# Tuning an antibody Fv against a spore coat protein

A tyrosine near the N-terminus is the most distinctive residue of this site on a spore coat protein from Butyricicoccus pullicaecorum: both chains of the starting antibody Fv reach its ring.

Target: MDYALYDKVQAELGMIADVYGKECKNIIDSACNDPVMRDALLDLTKATQNALNQLAGCISESLIASSK

Starting Fv: VH: EVQLVESGGGLVQPGGSLRLSCAASGFNLKYYMIHWVRQAPGKGLEWVAAIYPGAGVTYYADSVKGRFTISADTSKNTAYLQMNSLRAEDTAVYYCSRFGLSPVNHVWGQGTLVTVSS VL: DIQMTQSPSSLSASVGDRVTITCRASQDISDALAWYQQKPGKAPKLLIYSADSLESGVPSRFSGSRSGTDFTLTISSLQPEDFATYYCQQLQYLPLTFGQGTKVEIK

Backbone model:
Amino acid sequence: MDYALYDKVQAELGMIADVYGKECKNIIDSACNDPVMRDALLDLTKATQNALNQLAGCISESLIASSK
Amino acid sequence: EVQLVESGGGLVQPGGSLRLSCAASGFNLKYYMIHWVRQAPGKGLEWVAAIYPGAGVTYYADSVKGRFTISADTSKNTAYLQMNSLRAEDTAVYYCSRFGLSPVNHVWGQGTLVTVSS
Amino acid sequence: DIQMTQSPSSLSASVGDRVTITCRASQDISDALAWYQQKPGKAPKLLIYSADSLESGVPSRFSGSRSGTDFTLTISSLQPEDFATYYCQQLQYLPLTFGQGTKVEIK
């Protein structure tokens, strides 16, 4: 089982979620002064990052299933 | 933060059974391959088994095939190692681990001692 | 399965010495190799990842290198806290095999 391929795919997909999170935070910090709205937007950002990480899990699952 | 905590080690007689637990926190176990590694007293590190919980895919070292079963309960974020037909050579500290090429994915538990002795 | 042949099994050295430990892989593993330090009663600690990259918080006296299937861990000037056992691990293919270890002792 090609473990380095599995790990590389996991690392690349995780980086996409991280970049998304950082870019969203920068937009929110520059555009939103309302602390209640800011917190809500940050929560939405985290929910979206979780969805991206679940997608990464689905892709990894398919790679592992095809290699067994 | 990201942690793995082993439990369930103890003293057992040859031919006996024991189940180890590996509780994960700070990440969703479902999406990561989890490994068991053991170290006999005064000896080196030996890879034992791995599971990818999302697909239920398992891998075993030849030394434990047919005797050990790795499993996971994703609702409890916990992996397990069921050890049956234990032998004296299975005496070791058992670590659960998450391994990666980069350190963000590199986590070791503290280990749990299994002693197989009459 | 990939065998990792680690040498030497043990060595004695003085503080300030340059220490070199090697692992040879039985087949190509690219750069998928980690080096660990382990002290008694503790879990292994990652030193080097991807053959030559230094983990955060690890002193710069540690370095790793690769030549084909030969991998080297170097400690440029041994310190008292470096007396430990060192392991390599290949991360290219399951099973993720380890070298047998190198015990570094005070002379």
């Amino acid at each position: 089982m090609d473990y380095a391929l599995y790990d590389k795919v996991q690392a690349e997909l995780g980086m996409i979620a991280d970049v998304y999170g950082k870019e969203c935070k920068n937009i929110i910090d520059s555009a939103c002064n309302d602390p209640v709205m800011r917190d809500a937007l940050l929560d939405l950002t985290k929910a979206t990052q979780n969805a991206l990480n679940q997608l990464a899990g689905c892709i990894s699952e398919s790679l592992i299933a095809s290699s067994k | 933060e990201v942690q793995l905590v082993e439990s369930g080690g103890g003293l057992v007689q040859p031919g006996g059974s024991l189940r180890l637990s590996c509780a994960a926190s700070g990440f969703n176990l479902k999406y990561y391959m989890i490994h068991w590694v053991r170290q006999a007293p005064g000896k080196g590190l030996e890879w034992v088994a791995a599971i990818y919980p999302g697909a239920g895919v398992t891998y075993y070292a030849d030394s434990v095939k047919g005797r050990f079963t790795i499993s996971a309960d994703t609702s409890k974020n916990t992996a397990y190692l069921q050890m049956n037909s234990l032998r004296a050579e299975d005496t070791a500290v058992y670590y659960c681990s998450r391994f990666g090429l980069s350190p963000v994915n590199h986590v070791w538990g503290q280990g749990t001692l299994v002693t197989v002795s009459s | 399965d990939i065998q990792m042949t680690q040498s030497p099994s043990s060595l004695s050295a003085s503080v300030g010495d340059r220490v070199t430990i090697t692992c040879r892989a039985s087949q190509d593993i690219s750069d998928a190799l980690a080096w660990y330090q382990q002290k008694p009663g503790k879990a292994p600690k990652l030193l080097i990842y991807s053959a030559d990259s230094l983990e955060s918080g690890v002193p710069s006296r540690f370095s790793g290198s690769r030549s084909g299937t030969d991998f080297t861990l170097t400690i440029s000037s041994l310190q008292p806290e470096d007396f430990a056992t060192y392991y390599c691990q290949q991360l290219q293919y399951l099973p993720l095999t380890f070298g047998q270890g190198t015990k570094v002792e005070i002379k």

Structures and binding changes here are computed, never measured in a laboratory. Numbering runs sequentially along each chain, and residues marked neither VH nor VL belong to the target. Each candidate is made from, and compared with, the parent sequence, the best design so far.

Initially, VH His35, VH Phe99, VL Leu94 and VL Leu96 surround Tyr3, while VH Tyr52 lies against Tyr6, Ser60, Glu61 and Ile64.

## VH tyrosine 31 to asparagine, VL glutamine 92 to phenylalanine

Does this pair improve complementarity with the target?

Result: No, predicted binding is about unchanged, and the parent stays. In CDR-H1, VH Asn31 keeps the backbone hydrogen bond to Gln10 but loses packing on Gln54 and Gly57. In CDR-L3, VL Phe92 trades a hydrogen bond to Asp2 for packing on Ala4. Gains and losses may cancel.

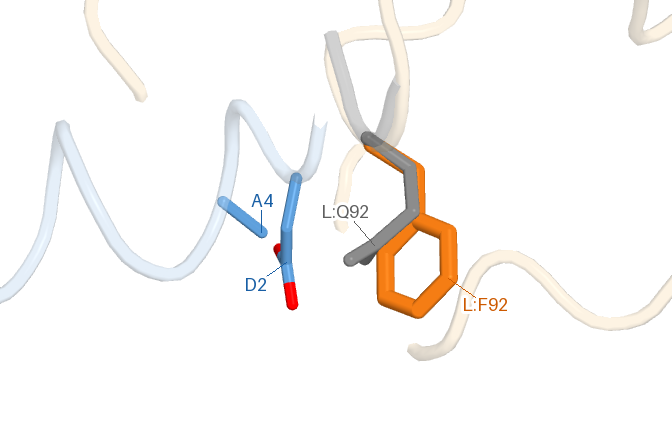
VL glutamine 92 to phenylalanine near Asp2 and Ala4, with the old side chain gray, the new one orange and target residues blue. Throughout, dashed lines are the polar contacts of just the one model drawn; the description keeps to bonds found in a majority of the models.

## VL leucine 94 to valine, VL leucine 96 to phenylalanine

Do these replacements compromise recognition of the target?

Result: Yes, predicted recognition suffers severely. Both CDR-L3 leucines touch Tyr3 in the parent, and VL Leu94 also holds Met1. Valine may be too short or phenylalanine too bulky, but no reliable pose emerges to tell.

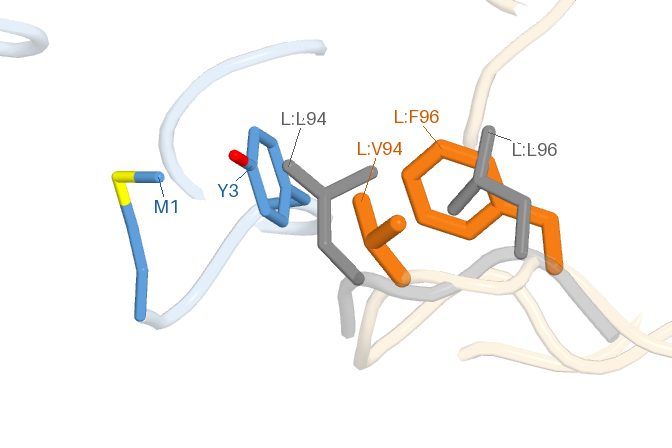
VL leucine 94 to valine and leucine 96 to phenylalanine, near Met1 and Tyr3.

## VH tyrosine 52 to asparagine, VL leucine 91 to alanine

What happens to affinity when both are introduced?

Result: Predicted affinity falls. VL Leu91 only grazes Tyr3 and Ala4, so losing the broad CDR-H2 ring at VH 52 is the likelier cause. The candidate's placement is too uncertain to confirm this.

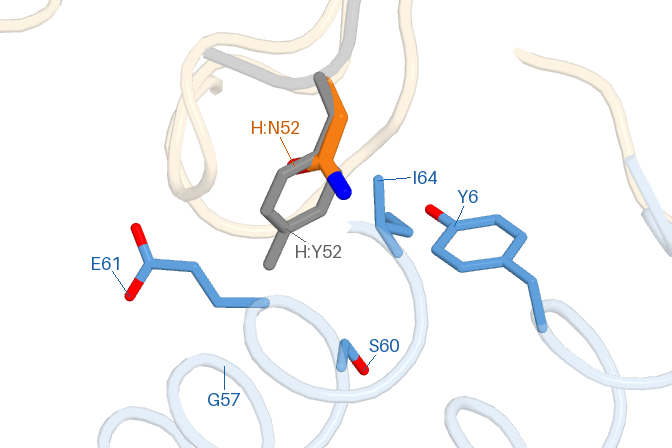
VH tyrosine 52 to asparagine, laid onto the earlier pose, near Tyr6, Gly57, Ser60, Glu61 and Ile64.

## VH glycine 54 to asparagine, VH glycine 100 to serine, VL leucine 94 to phenylalanine

Does this set compromise binding relative to the parent sequence?

Result: Yes, modelled binding weakens, and the pose is unresolved. The parent's glycines, in CDR-H2 and CDR-H3, skim Glu61 and Asp7 respectively. Added side chains could strain those loops, or the new ring could crowd Met1 and Tyr3.

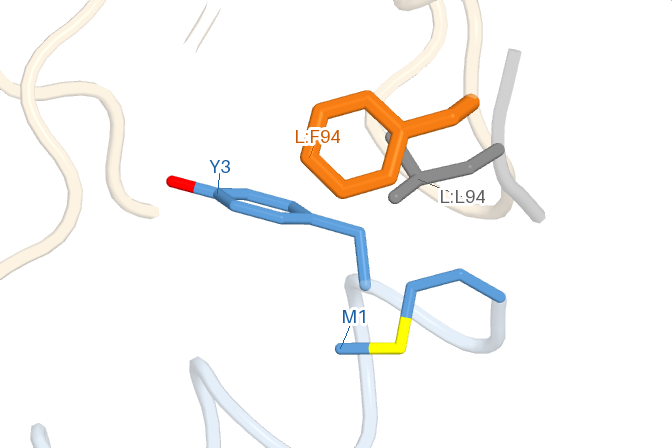
VL leucine 94 to phenylalanine beside Met1 and Tyr3.

## VH tyrosine 52 to methionine, VH alanine 55 to tyrosine, VH tyrosine 59 to asparagine, VL leucine 91 to tyrosine

Do these changes improve the fit at the interface?

Result: No, computed binding worsens greatly. CDR-H2 gives up the ring against Tyr6 and the ring against Met1 and Lys68, while bulk is added where the parent meets Glu61 and Tyr3. Without a dependable pose, these effects cannot be separated.

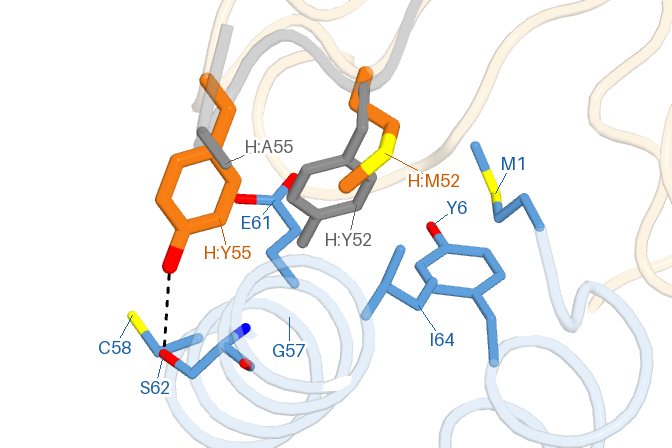
VH tyrosine 52 to methionine and alanine 55 to tyrosine, near Tyr6, Glu61 and Ile64.

## VH tyrosine 32 to tryptophan, VH alanine 55 to histidine, VH phenylalanine 99 to isoleucine, VL glutamine 92 to tryptophan

Is recognition compromised in this candidate?

Result: Yes, recognition is predicted to decline. CDR-H3 loses a ring against Tyr3, and larger side chains enter positions near Gln10, Glu61 and Asp2. Crowding is plausible, though the geometry is uncertain.

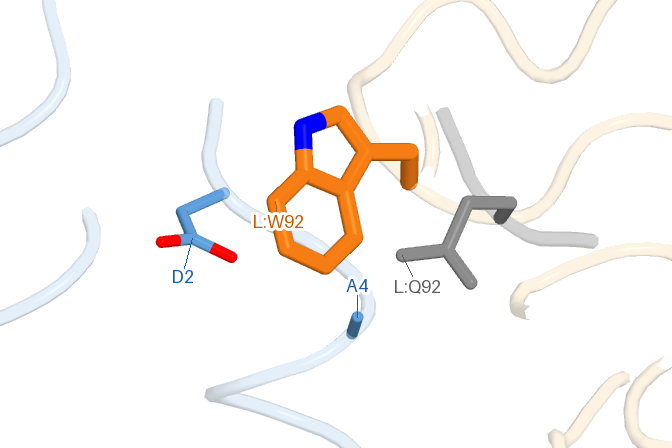
VL glutamine 92 to tryptophan beside Asp2 and Ala4.

## VH tyrosine 31 to serine, VH threonine 58 to aspartate, VL leucine 96 to tryptophan

How does affinity respond to these replacements?

Result: Expected affinity drops, with no trustworthy pose. Serine offers little surface to Gln54 and Gly57, and VH 58 bonds to Lys68 only through its backbone in the parent. VL 96 again receives an aromatic ring, which may overfill the space beside Tyr3.

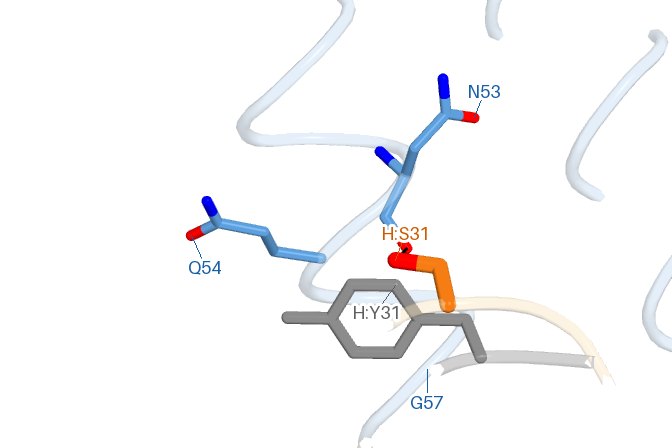
VH tyrosine 31 to serine near Asn53, Gln54 and Gly57.

## VH tyrosine 31 to asparagine, VH tyrosine 32 to arginine, VH glycine 54 to arginine, VH phenylalanine 99 to leucine

Does this combination compromise binding relative to the parent?

Result: No, it is a predicted improvement and becomes the parent sequence. Where glycine hardly reached the target, VH Arg54 forms a salt bridge with Glu61, hydrogen-bonds to Gln54 and packs along Gly57 and Cys58. VH Arg32 adds a hydrogen bond to Tyr6 and packing on Gln10.

VH Asn31 and VH Leu99 shed some packing but retain their backbone bonds. Long, positively charged side chains plausibly suit this polar, partly acidic surface, though no replacement is tested alone.

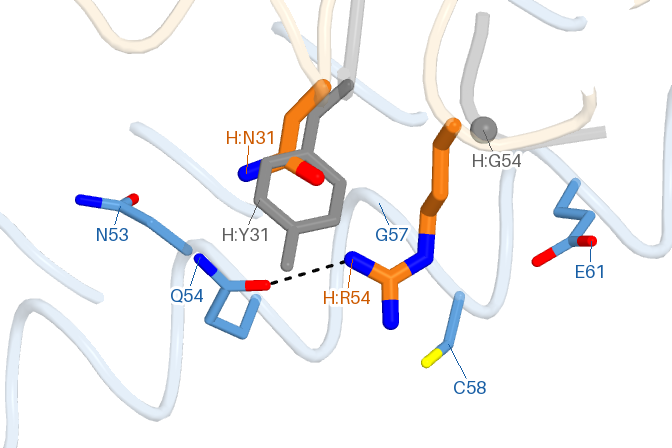
VH tyrosine 31 to asparagine and glycine 54 to arginine, near Gln54, Gly57, Cys58 and Glu61.

## VH alanine 55 to leucine, VH leucine 99 to asparagine

Does this pair improve complementarity?

Result: No, modelled binding is much worse. VH Leu55 reaches Ile64 as well as Glu61, but VH Tyr52 loses Tyr6. VH Asn99 keeps the backbone bond to Tyr3, although a polar amide may be costly beside that ring.

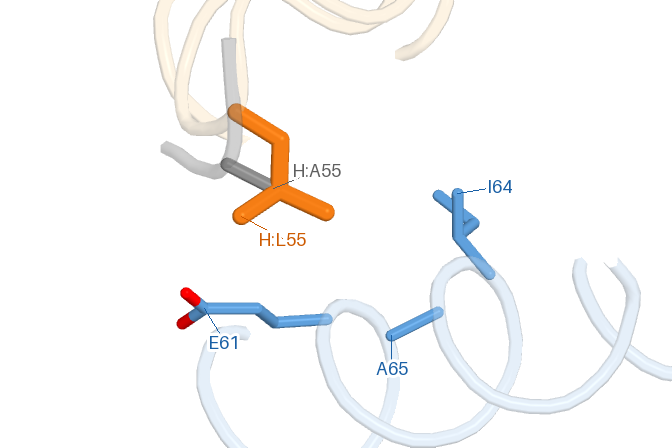
VH alanine 55 to leucine near Glu61, Ile64 and Ala65.

## VH arginine 54 to lysine, VH tyrosine 59 to glutamine

Do these replacements compromise recognition?

Result: Yes, computed recognition weakens. VH Lys54 still lies along Gly57 and Cys58 but loses the bonds to Glu61 and Gln54, suggesting that arginine's forked tip matters beyond its charge. VH Gln59 also lets go of Met1.

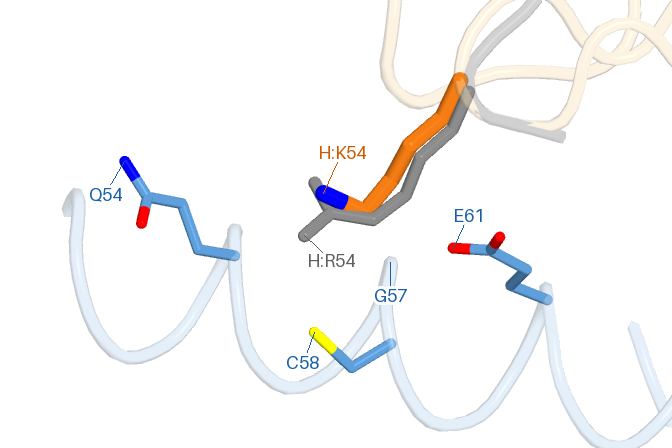
VH arginine 54 to lysine near Gln54, Gly57, Cys58 and Glu61.

## VH tyrosine 52 to tryptophan, VH leucine 99 to asparagine, VL leucine 96 to aspartate

What happens to affinity with this set?

Result: Predicted affinity falls steeply. VH Trp52 reaches Met1 but drops the bond to Gly57, and VH Arg54 loses its bonds to Gln54 and Glu61. VH Asn99 gains a hydrogen bond to Tyr3, and VL Asp96 still touches it, yet burying polar groups there probably costs more than it returns.

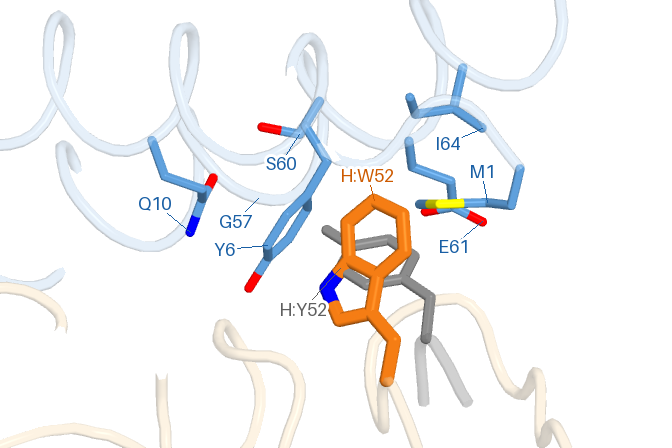
VH tyrosine 52 to tryptophan near Met1, Tyr6, Gly57, Glu61 and Ile64.

## VH alanine 55 to asparagine, VL glutamine 92 to phenylalanine

Is binding compromised relative to the parent sequence?

Result: No, predicted binding improves, and both replacements carry forward. VH Asn55 rests on Glu61, as alanine did. VL Phe92 again exchanges the Asp2 bond for Ala4 packing, while VL Tyr93 gains Met1 and VH Leu101 releases Ala4. Those same shifts accompanied no gain earlier, so the asparagine or the changed background may matter.

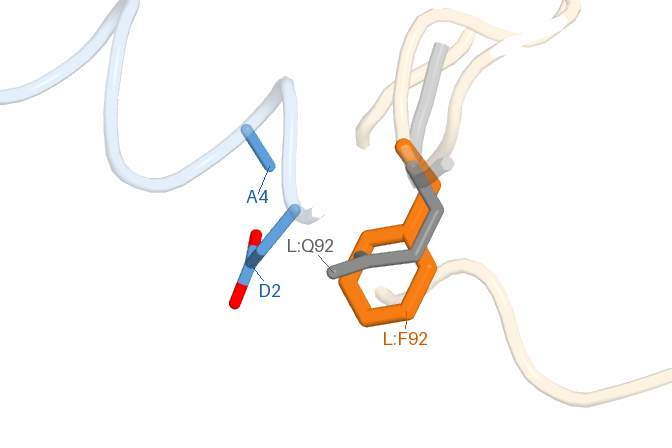
VL glutamine 92 to phenylalanine beside Asp2 and Ala4.

## VH tyrosine 52 to phenylalanine, VH histidine 106 to glutamine, VL leucine 94 to methionine

Do these changes improve complementarity with the target?

Result: Yes, computed binding improves, giving a new parent. VH Phe52 keeps the ring's packing without the hydrogen bond to Gly57, so the hydroxyl appears dispensable. VL Met94 holds Met1 and Tyr3 as leucine did, and VH 106 in CDR-H3 makes no lasting contact either way. The contacts do not explain the gain.

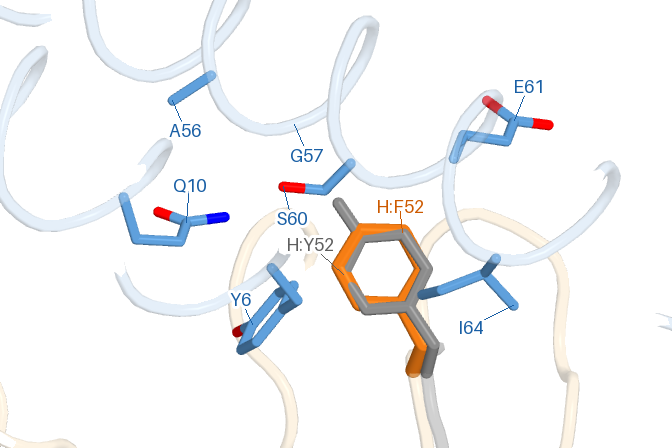
VH tyrosine 52 to phenylalanine near Tyr6, Gly57, Ser60, Glu61 and Ile64.

## VH lysine 30 to isoleucine, VH leucine 101 to lysine

Does this pair compromise recognition?

Result: No, predicted recognition is essentially unaffected, and the parent stays. VH 30 remains off the interface, and VH Lys101 keeps the backbone bond to Asp7 without forming a salt bridge. New CDR-H3 contacts with Ala11 and Asp7 may offset losses at Gln54 and Tyr3.

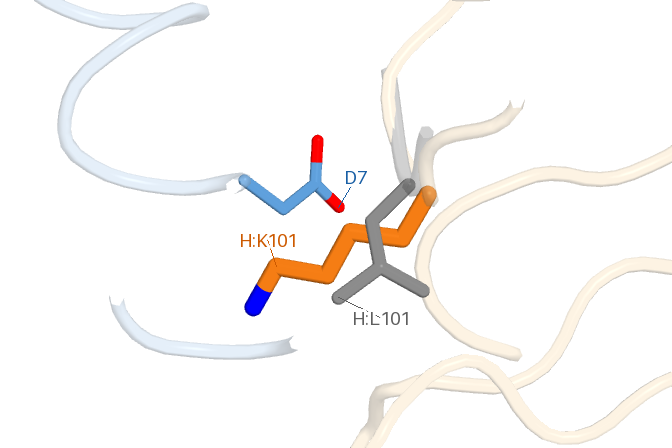
VH leucine 101 to lysine beside Asp7.

## VH arginine 32 to phenylalanine, VH phenylalanine 52 to proline, VH leucine 101 to histidine, VL alanine 32 to tryptophan

What do these replacements do to affinity?

Result: Modelled affinity falls sharply, and no convincing pose appears. Phenylalanine cannot supply arginine's hydrogen bond to Gln10, and proline removes the ring against Tyr6 and may distort CDR-H2. Histidine near Asp7 and a bulky CDR-L1 tryptophan near Ala4 could also contribute.

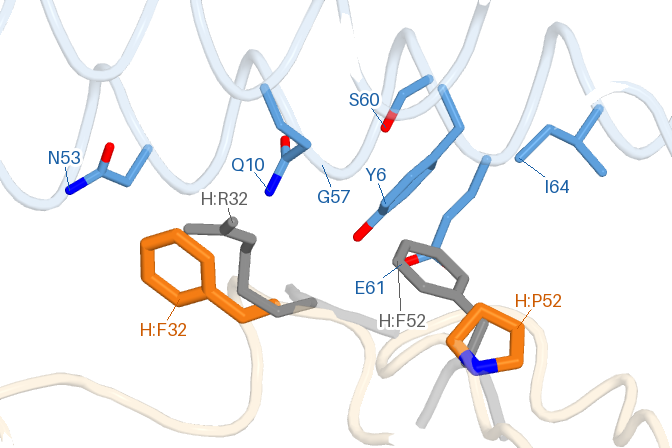
VH phenylalanine 52 to proline and arginine 32 to phenylalanine, near Tyr6, Gln10 and Glu61.

## VH arginine 32 to glutamine, VH tyrosine 59 to asparagine, VH glycine 100 to alanine, VH leucine 101 to isoleucine

Does this candidate compromise binding relative to its parent?

Result: Yes, expected binding weakens. VH Gln32 bonds to Gln10 but no longer packs on it, VH Asn59 loses Met1, and VL Leu91 loses its hold on Tyr3 and Ala4. VH Ala100 still only brushes Asp7, and the packing VH Ile101 adds on Ala4 and Asp7 apparently cannot compensate.

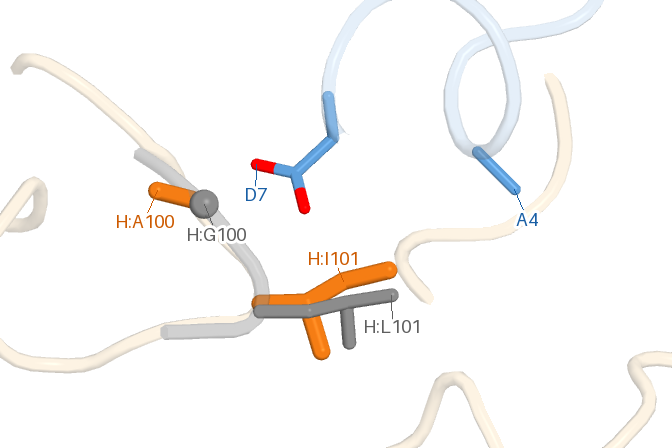
VH leucine 101 to isoleucine and glycine 100 to alanine, near Ala4 and Asp7.

## VH asparagine 31 to phenylalanine, VH phenylalanine 52 to leucine, VH leucine 101 to isoleucine

Does this set improve the fit to the target?

Result: No, predicted binding is far worse. VH Phe31 shifts toward Asn50 and Asn53, and both it and VH Arg32 lose their bonds to Gln10. VH Leu52 keeps Tyr6 and Glu61 but releases Gly57, Ser60 and Ile64, suggesting that hydrophobicity cannot substitute for a flat ring. VH Ile101 adds only packing on Ala4.

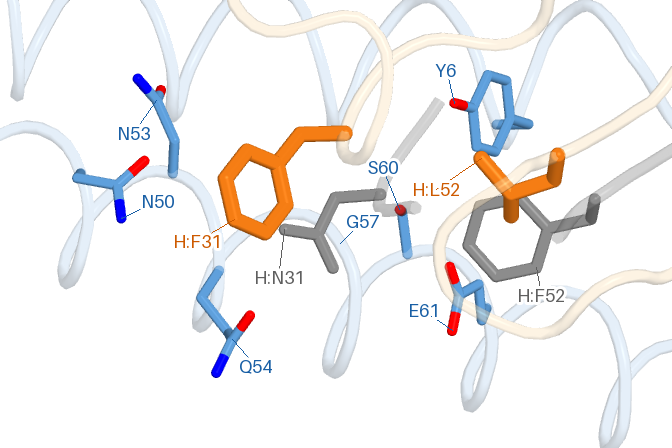
VH asparagine 31 to phenylalanine and phenylalanine 52 to leucine, near Tyr6, Asn50, Asn53, Gln54 and Glu61.

## What this target wants from a binder

The best design carries VH Asn31, Arg32, Phe52, Arg54, Asn55, Leu99 and Gln106, with VL Phe92 and Met94. Its predicted binding is far better than the start's, and its modelled interface is moderately confident.

Final Fv: VH: EVQLVESGGGLVQPGGSLRLSCAASGFNLKNRMIHWVRQAPGKGLEWVAAIFPRNGVTYYADSVKGRFTISADTSKNTAYLQMNSLRAEDTAVYYCSRLGLSPVNQVWGQGTLVTVSS VL: DIQMTQSPSSLSASVGDRVTITCRASQDISDALAWYQQKPGKAPKLLIYSADSLESGVPSRFSGSRSGTDFTLTISSLQPEDFATYYCQQLFYMPLTFGQGTKVEIK

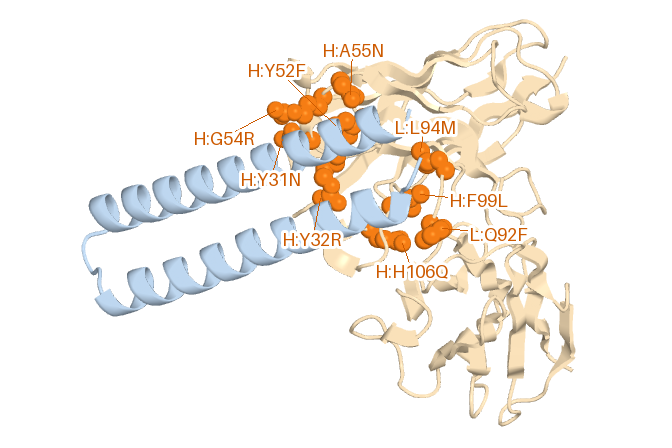
The final complex, with the target pale blue, the binder pale orange and side chains that differ from the start as orange spheres.

Because replacements come in groups, preferences at single positions are inferences. Around Tyr3, the predictions favor medium-sized hydrophobic side chains: leucine at VH 99 and VL 96, and methionine or leucine at VL 94. VH His35 hydrogen-bonds to Tyr3, the CDR-L3 backbone pairs with Met1, Tyr3 and Ala4, and tyrosine at VH 59 covers Met1.

Along the helices, they favor phenylalanine or tyrosine at VH 52 against Tyr6 and Ile64, arginine at VH 54 for Glu61 and Gln54, arginine at VH 32 for Gln10, and a compact residue such as asparagine at VH 55.

They argue against asparagine at VH 99, aromatic or charged residues at VL 96, bulk at VH 55, shorter polar residues at VH 59, and either removing the ring at VH 52 or enlarging it to tryptophan.